Mutating a minibinder against a sugar phosphate isomerase/epimerase family protein

The target was a sugar phosphate isomerase/epimerase family protein from Alphaproteobacteria.

Target sequence: MPPSAGLDPYQNNFFSFPGYAESKIGRIHQILDPVVRAAENMGITLVIENIQDVRPETRRAMVDGFGSQAIALSIDTGHAQLARRMSGAPPVADFITDAGAQLAHVHLQDVDGHADRHWAPGEGEIEWTAVFRALAACESDPHLVLELRDNADIPKGFRALSDLGVVI

Starting binder sequence: GPLYAFLELVDGKPRLVFSSGDRTLTFDLDDDDDDDDISLDVEDVDPDVVNYFVVPVRPDNDPSRRRIIVLRIDLDDDDQ

Predicted starting complex, target first:
Amino acid sequence: MPPSAGLDPYQNNFFSFPGYAESKIGRIHQILDPVVRAAENMGITLVIENIQDVRPETRRAMVDGFGSQAIALSIDTGHAQLARRMSGAPPVADFITDAGAQLAHVHLQDVDGHADRHWAPGEGEIEWTAVFRALAACESDPHLVLELRDNADIPKGFRALSDLGVVI
Amino acid sequence: GPLYAFLELVDGKPRLVFSSGDRTLTFDLDDDDDDDDISLDVEDVDPDVVNYFVVPVRPDNDPSRRRIIVLRIDLDDDDQ
């Protein structure tokens, strides 16, 4: 069982399928439903980030299944690009387009297709003009956050995007 | 008051905490079924805290009106 990214030291066992009645997504709904309800009451938006997703619609369907505006999607541009390079996922812009109105947050980072680099935009291979064209077409107002390995690189990343004319 | 969201480990098990002024809500995220695993990573995006660089896409984009809690949930076990 692989651990998730982040803070989980706990065992992860996805393969207990008594028929198909229980799935990981179903268990996520059971565990998170009270959290989603609390978020509705507190003015919080929960966002679910892609990790190694090859098909962007999988998390969108899971999120949509809650039937709530208090849970939405996040896209990490580097994760999407790696999934494209390593596993044949669609372009980063297509993850954004698929998320559409459910996209509330984006982690902006760049990669070279080989590892989760968290480089500044412009230092890797992501085609940022296409990414921002997709963002402009979304019917949501996502928070765009530079998530870089070195916070000192944030001004460089912003300058690269500004030079492309995609940010103010 | 300010809203806080974070994970803590209680006896090695994750607990999600929401705190807002005089309210604190906790959610135990480790179910008691040994054959299921929910892995979370939490990021509290507070637009009033300078640590996040928020870039507007449109002139009328106003992300300062929303508090974002980022969850990373592992869904990929049967394809990995």

All structures and binding outcomes described here were predicted by computer, not measured.

Mutant 1 changed the binder's D to T at position 36, R to H at 66, I to G at 73 and D to H at 76. The starting design, which was the initial reference, had no reliable placement on the target, so the old residues had no assignable contacts. The mutations were expected to reduce affinity. The mutant could not be placed either, leaving the cause unexplained.

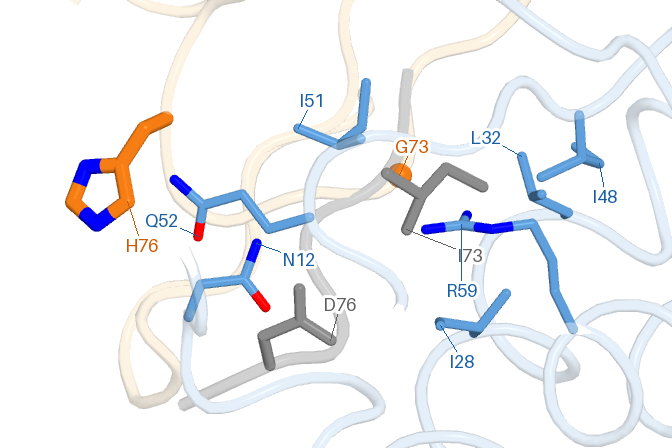
Mutations I to G at 73 and D to H at 76 near target I28, I48 and I51, with old side chains gray, new ones orange and target residues blue. Dashes in these pictures mark polar contacts in a single prediction; the text counts only contacts that most of the models share.

Mutant 2 changed D to R at position 44, V to H at 54 and N to K at 61, again with no known contacts beforehand. This set was expected to enhance affinity and became the reference. A defined complex emerged, in which binder H54 lay against target H107, V145 and E147 and hydrogen-bonded to E147. Binder K61 formed a salt bridge with target D141, while R44 found no lasting partner. Pairing with these acidic groups may have helped anchor the binder.

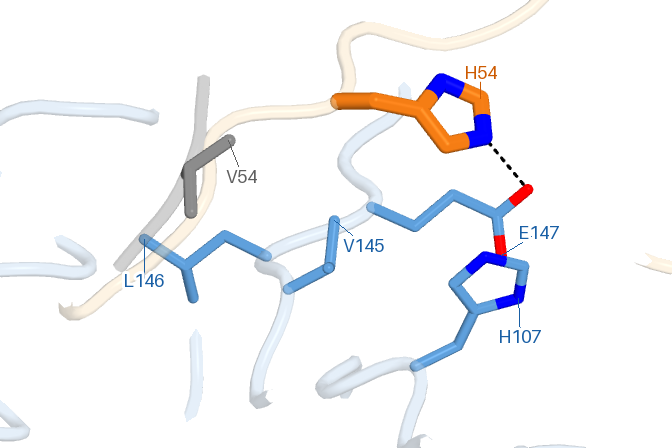
V to H at position 54, with target H107, V145 and E147.

Mutant 3 changed D to F at position 62, V to Y at 70 and L to Q at 75. Loop residue D62 had touched target H143, strand residue V70 target V47, E49 and H107, and L75 target R59. Affinity was expected to fall. The binder's placement became uncertain, perhaps because tyrosine was too large for the valine's site.

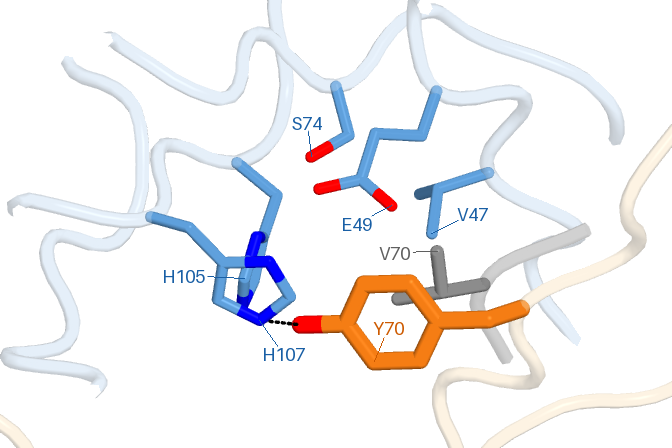
V to Y at position 70, with target V47, E49 and H107.

Mutant 4 changed Y to L at position 52, D to N at 62, L to N at 71 and L to E at 75. Y52 had contacted target H118 and E147 through R149, and L71 had rested on target L32, L46 and I48. Positions 62 and 75 had met target H143 and R59. A large reduction in affinity was expected, and no dependable complex resulted. Putting polar asparagine against a hydrophobic patch was one plausible cause.

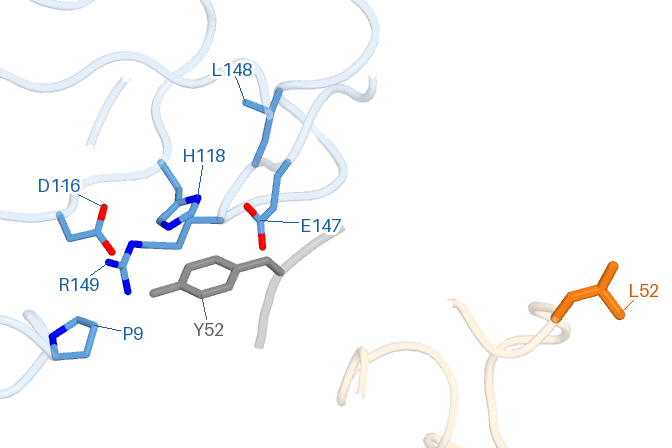
Y to L at position 52, with target H118, E147, L148 and R149.

Mutant 5 changed D to Q at position 35, K to N at 61, R to Y at 67 and I to L at 73. D35 had lacked a regular partner, K61 had paired with target D141, R67 had hydrogen-bonded to the backbone of target M42 and T45, and I73 had touched target I28, I48 and R59. The combination was expected to reduce affinity. Its binding mode was unresolved, possibly reflecting the removal of the polar links made by K61 and R67.

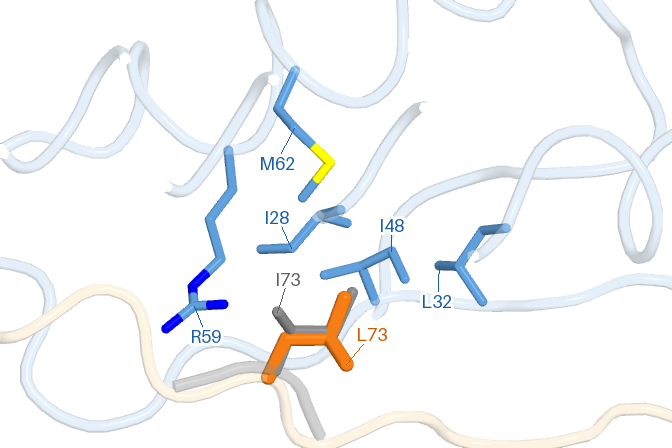
I to L at position 73, with target I28, L32 and I48.

Mutant 6 changed E to R at position 43, H to L at 54, L to Y at 75 and Q to N at 80. E43 had sat near the like-charged target E49 and E147, H54 had bonded to target E147, L75 had met target R59, and Q80 had grazed target A21. Lower affinity was expected, and the model could not settle on a complex. Any relief of charge repulsion may have been outweighed by leucine's inability to replace the histidine's hydrogen bond.

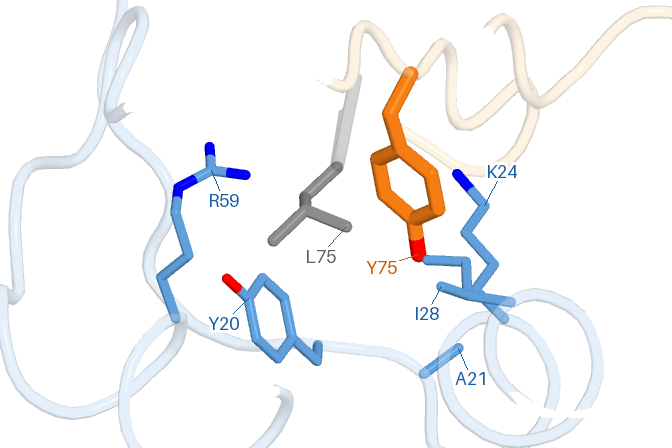
L to Y at position 75, with target Y20, K24, I28 and R59.

Mutant 7 changed D to E at position 37, Y to R at 52, V to G at 55 and R to K at 67. D37 had touched target K24, Y52 the region around target R149, and R67 the backbone of target M42 and T45. V55 had paired with the backbone of target L146 and contacted target I154 and F158. These mutations were expected to reduce affinity. No trustworthy placement remained, and glycine at 55 may have both loosened the strand and uncovered hydrophobic surface.

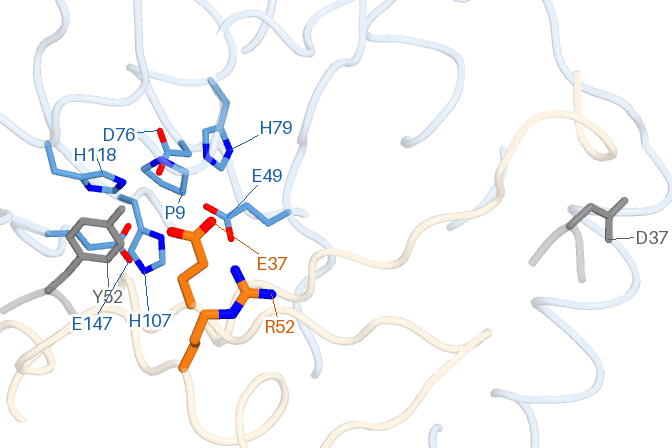
D to E at position 37 and Y to R at 52, with target residues including H107, H118 and E147.

Mutant 8 changed L to K at position 25, D to E at 62 and L to Q at 71. L25 had contacted target A38 and M42, D62 target H143, and L71 the patch around target L46. Affinity was expected to drop sharply, and the complex was again ill defined. Both leucines had faced nonpolar surface, where burying charged or polar groups was probably costly.

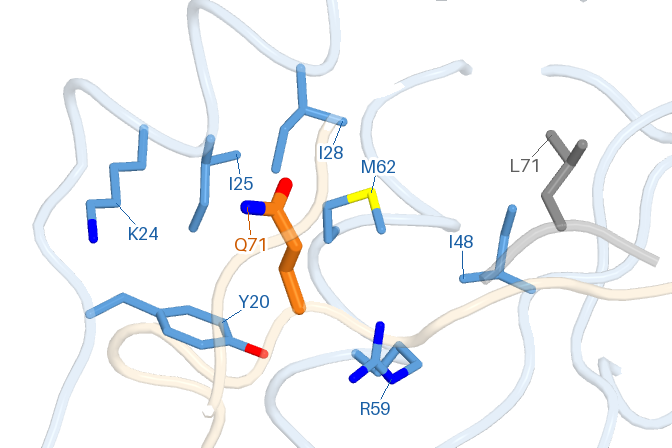
L to Q at position 71, with target I28, I48 and M62.

Mutant 9 changed F to L at position 18, D to E at 41, F to G at 53 and I to V at 69. F18 had contacted target V35, M42, I44 and L46, and D41 nothing consistently. F53 had lain along target R149 through N151 and I154, and I69 against target I44 and L46. The set was expected to enhance affinity greatly and became the reference. The binder shifted, with L18 touching only target M42, G53 keeping a backbone bond to target L148, and V69 retaining the isoleucine's contacts. Binder E43 moved away from target E49, and binder Y52 traded target H118 and E147 for N151. Smaller side chains may have let the strands seat better, although no single mutation could be credited.

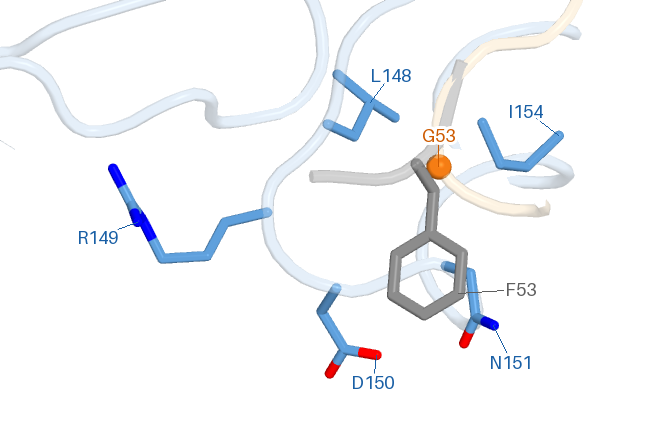
F to G at position 53, with target L148 through N151 and I154.

Mutant 10 changed V to W at position 55, R to L at 66 and V to Y at 69. Both valines lay in strands paired with the target's, V55 against target I154 and F158 and V69 against target I44 and L46. R66 had no persistent contact. Much lower affinity was expected. The binder could no longer be positioned with confidence, suggesting that large rings crowded one or both strand pairings.

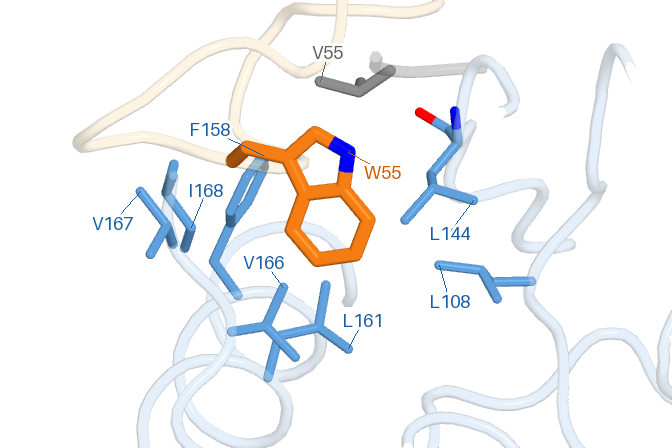
V to W at position 55, with target L144, F158 and L161.

Mutant 11 changed F to Y at position 27, E to D at 43 and Q to F at 80. F27 had covered target P34, V35 and A38, E43 had hydrogen-bonded to target H107 near E147, and Q80 had brushed target F17. The mutations were expected to reduce affinity substantially. Yet Y27 kept its contacts and added a bond to the backbone of target P34, D43 still reached H107, and F80 remained peripheral. Binder Y52 rearranged and binder R72 lost target I51, but the contacts did not clearly explain the decline.

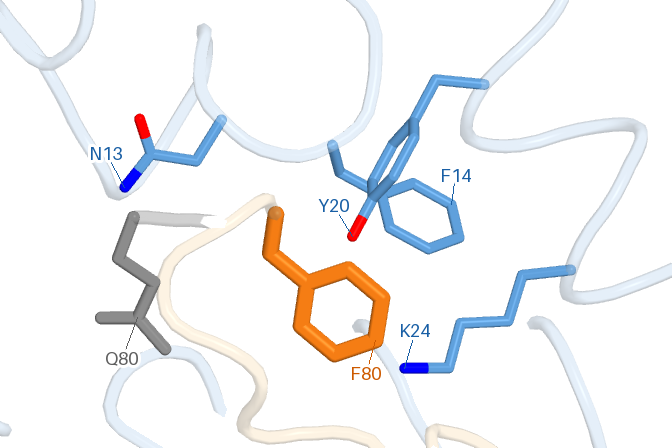
Q to F at position 80, with target N13, F14, Y20 and K24.

Mutant 12 changed L to F at position 18, R to A at 66 and R to H at 67. L18 had touched target M42, R66 had been free, and R67 had bonded to the backbone of target T45. A steep loss of affinity was expected. F18 spread across target V35, A38, A39, M42 and I44, A66 skimmed target H143, and H67 added target I44. The binder shifted, however, and its R23 lost target M42, so the restored ring may have displaced it despite touching more surface.

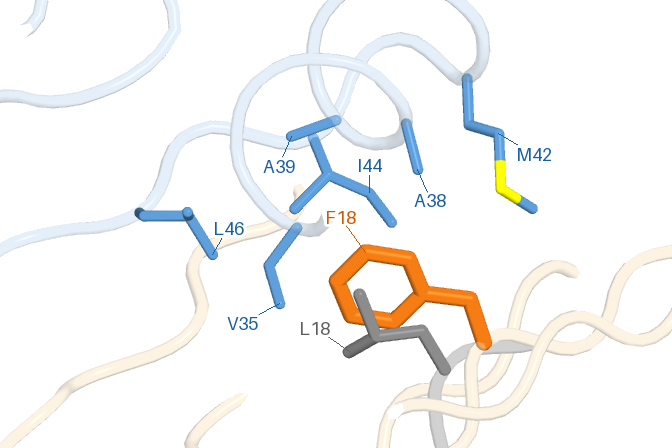
L to F at position 18, with target V35, A38, M42 and I44.

Mutant 13 changed L to K at position 18, S to D at 20 and D to E at 34. L18 and, lightly, S20 had met target M42, whereas D34 had no stable partner. This set was expected to reduce affinity markedly. None of the new residues held a contact, and the shifted binder lost those of its L3, R23 and F27 with target I44, M42 and P34, respectively, while gaining others elsewhere. Charges beside the methionine probably disfavored this hydrophobic face.

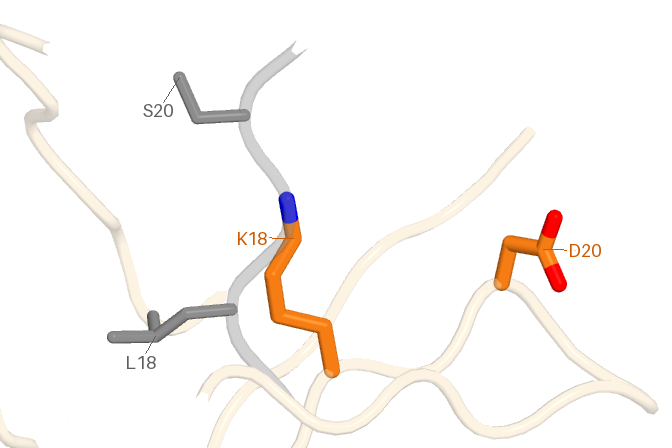
L to K at position 18 and S to D at 20 on the binder.

Mutant 14 changed D to S at position 30, R to K at 66, D to H at 74 and D to E at 79. Only D74 had reached the target, glancing off K24 and I51. Affinity was expected to decrease. H74 settled against target I51, and the binder moved and picked up contacts with target S140, H143 and I168. These gains offered no explanation for the result.

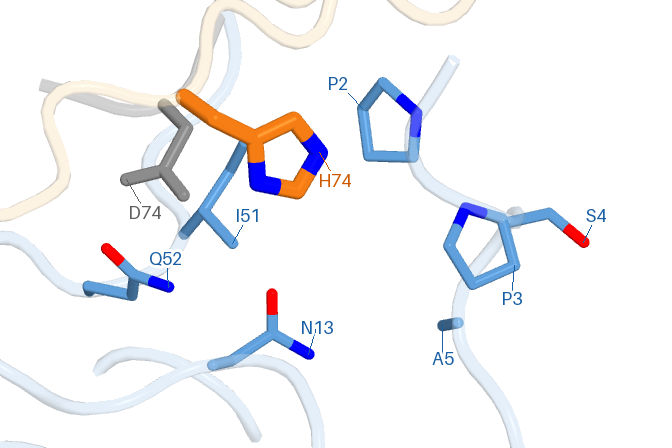
D to H at position 74, with target N13, I51 and Q52.

Mutant 15 changed V to I at position 57, R to Y at 66 and L to F at 75. V57 had contacted target L144 and L161, R66 nothing steadily, and L75 target F15, I28 and R59. A major reduction in affinity was expected. I57 additionally reached target L108, L146 and F158, Y66 met target H143, and F75 exchanged target R59 for K24. The added bulk may have strained the fit, though the contacts did not establish this.

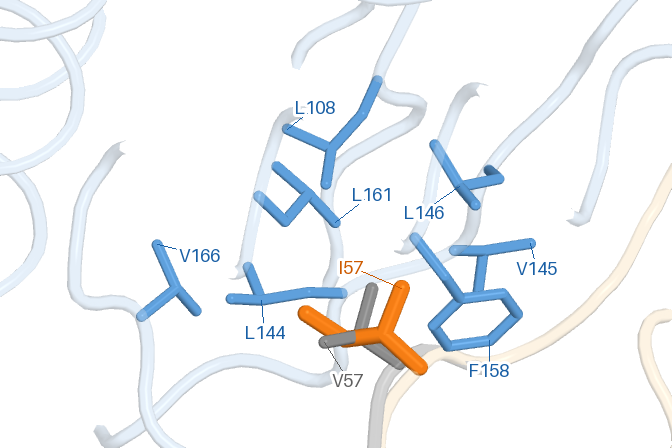
V to I at position 57, with target L108, L144, F158 and L161.

Mutant 16 changed L to A at position 25, D to R at 74 and D to L at 79. L25 had rested on target A38 and M42, D74 had made slight contact with target K24 and I51, and D79 had been unengaged. The mutations were expected to enhance affinity and were kept. A25 only skirted its former partners, while R74 lay against target I51 and L79 against target Y20. Binder L18 and S20 gained target I44, and S20 bonded to the backbone of target M42. Alanine may have allowed a closer approach, and leucine probably suited the tyrosine ring better than aspartate had.

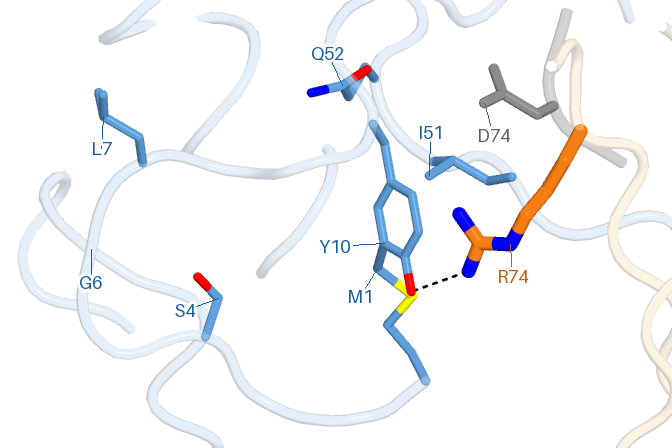
D to R at position 74, with target Y10, I51 and Q52.

Mutant 16, which also carried the mutations of mutants 2 and 9, was the best design overall. Its interface was modelled with confidence, and its expected affinity was far above that of the start.

Final binder sequence: GPLYAFLELVDGKPRLVLSSGDRTATFDLDDDDDDDDISLEVERVDPDVVNYGHVPVRPDKDPSRRRIVVLRIRLDDDLQ

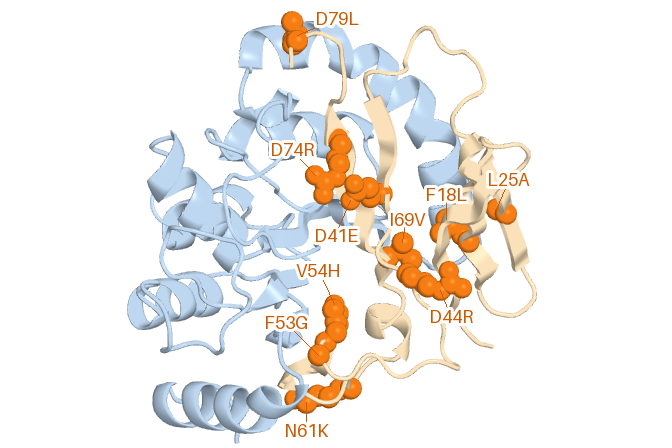
The final complex, with the target pale blue, the binder pale orange and side chains that differ from the start as orange spheres.

Overall, the predictions favored a binder that paired backbones with two target segments, binder positions 53 to 57 with target L144 through L148 and binder positions 67 to 71 with target T45 through E49. These strands were best served by glycine at 53, valine at 55, 57, 69 and 70, and aliphatic L71 and I73. Binder L18, S20, A25 and F27 suited the target surface from P34 to I44, and binder L75 and L79 the area around target Y20. Polar support came from binder H54 at target H107, binder R72 at target E49, and binder D35 and D37 at target R27 and K24.

The predictions disfavored sets that put large rings at binder positions 18, 55, 69 or 70, charges at 18, 20 or 25, or polar residues at 71. Because mutations were always combined, these preferences remained inferences, but a close fit of modest side chains generally fared better than added bulk, even when that bulk made more contacts.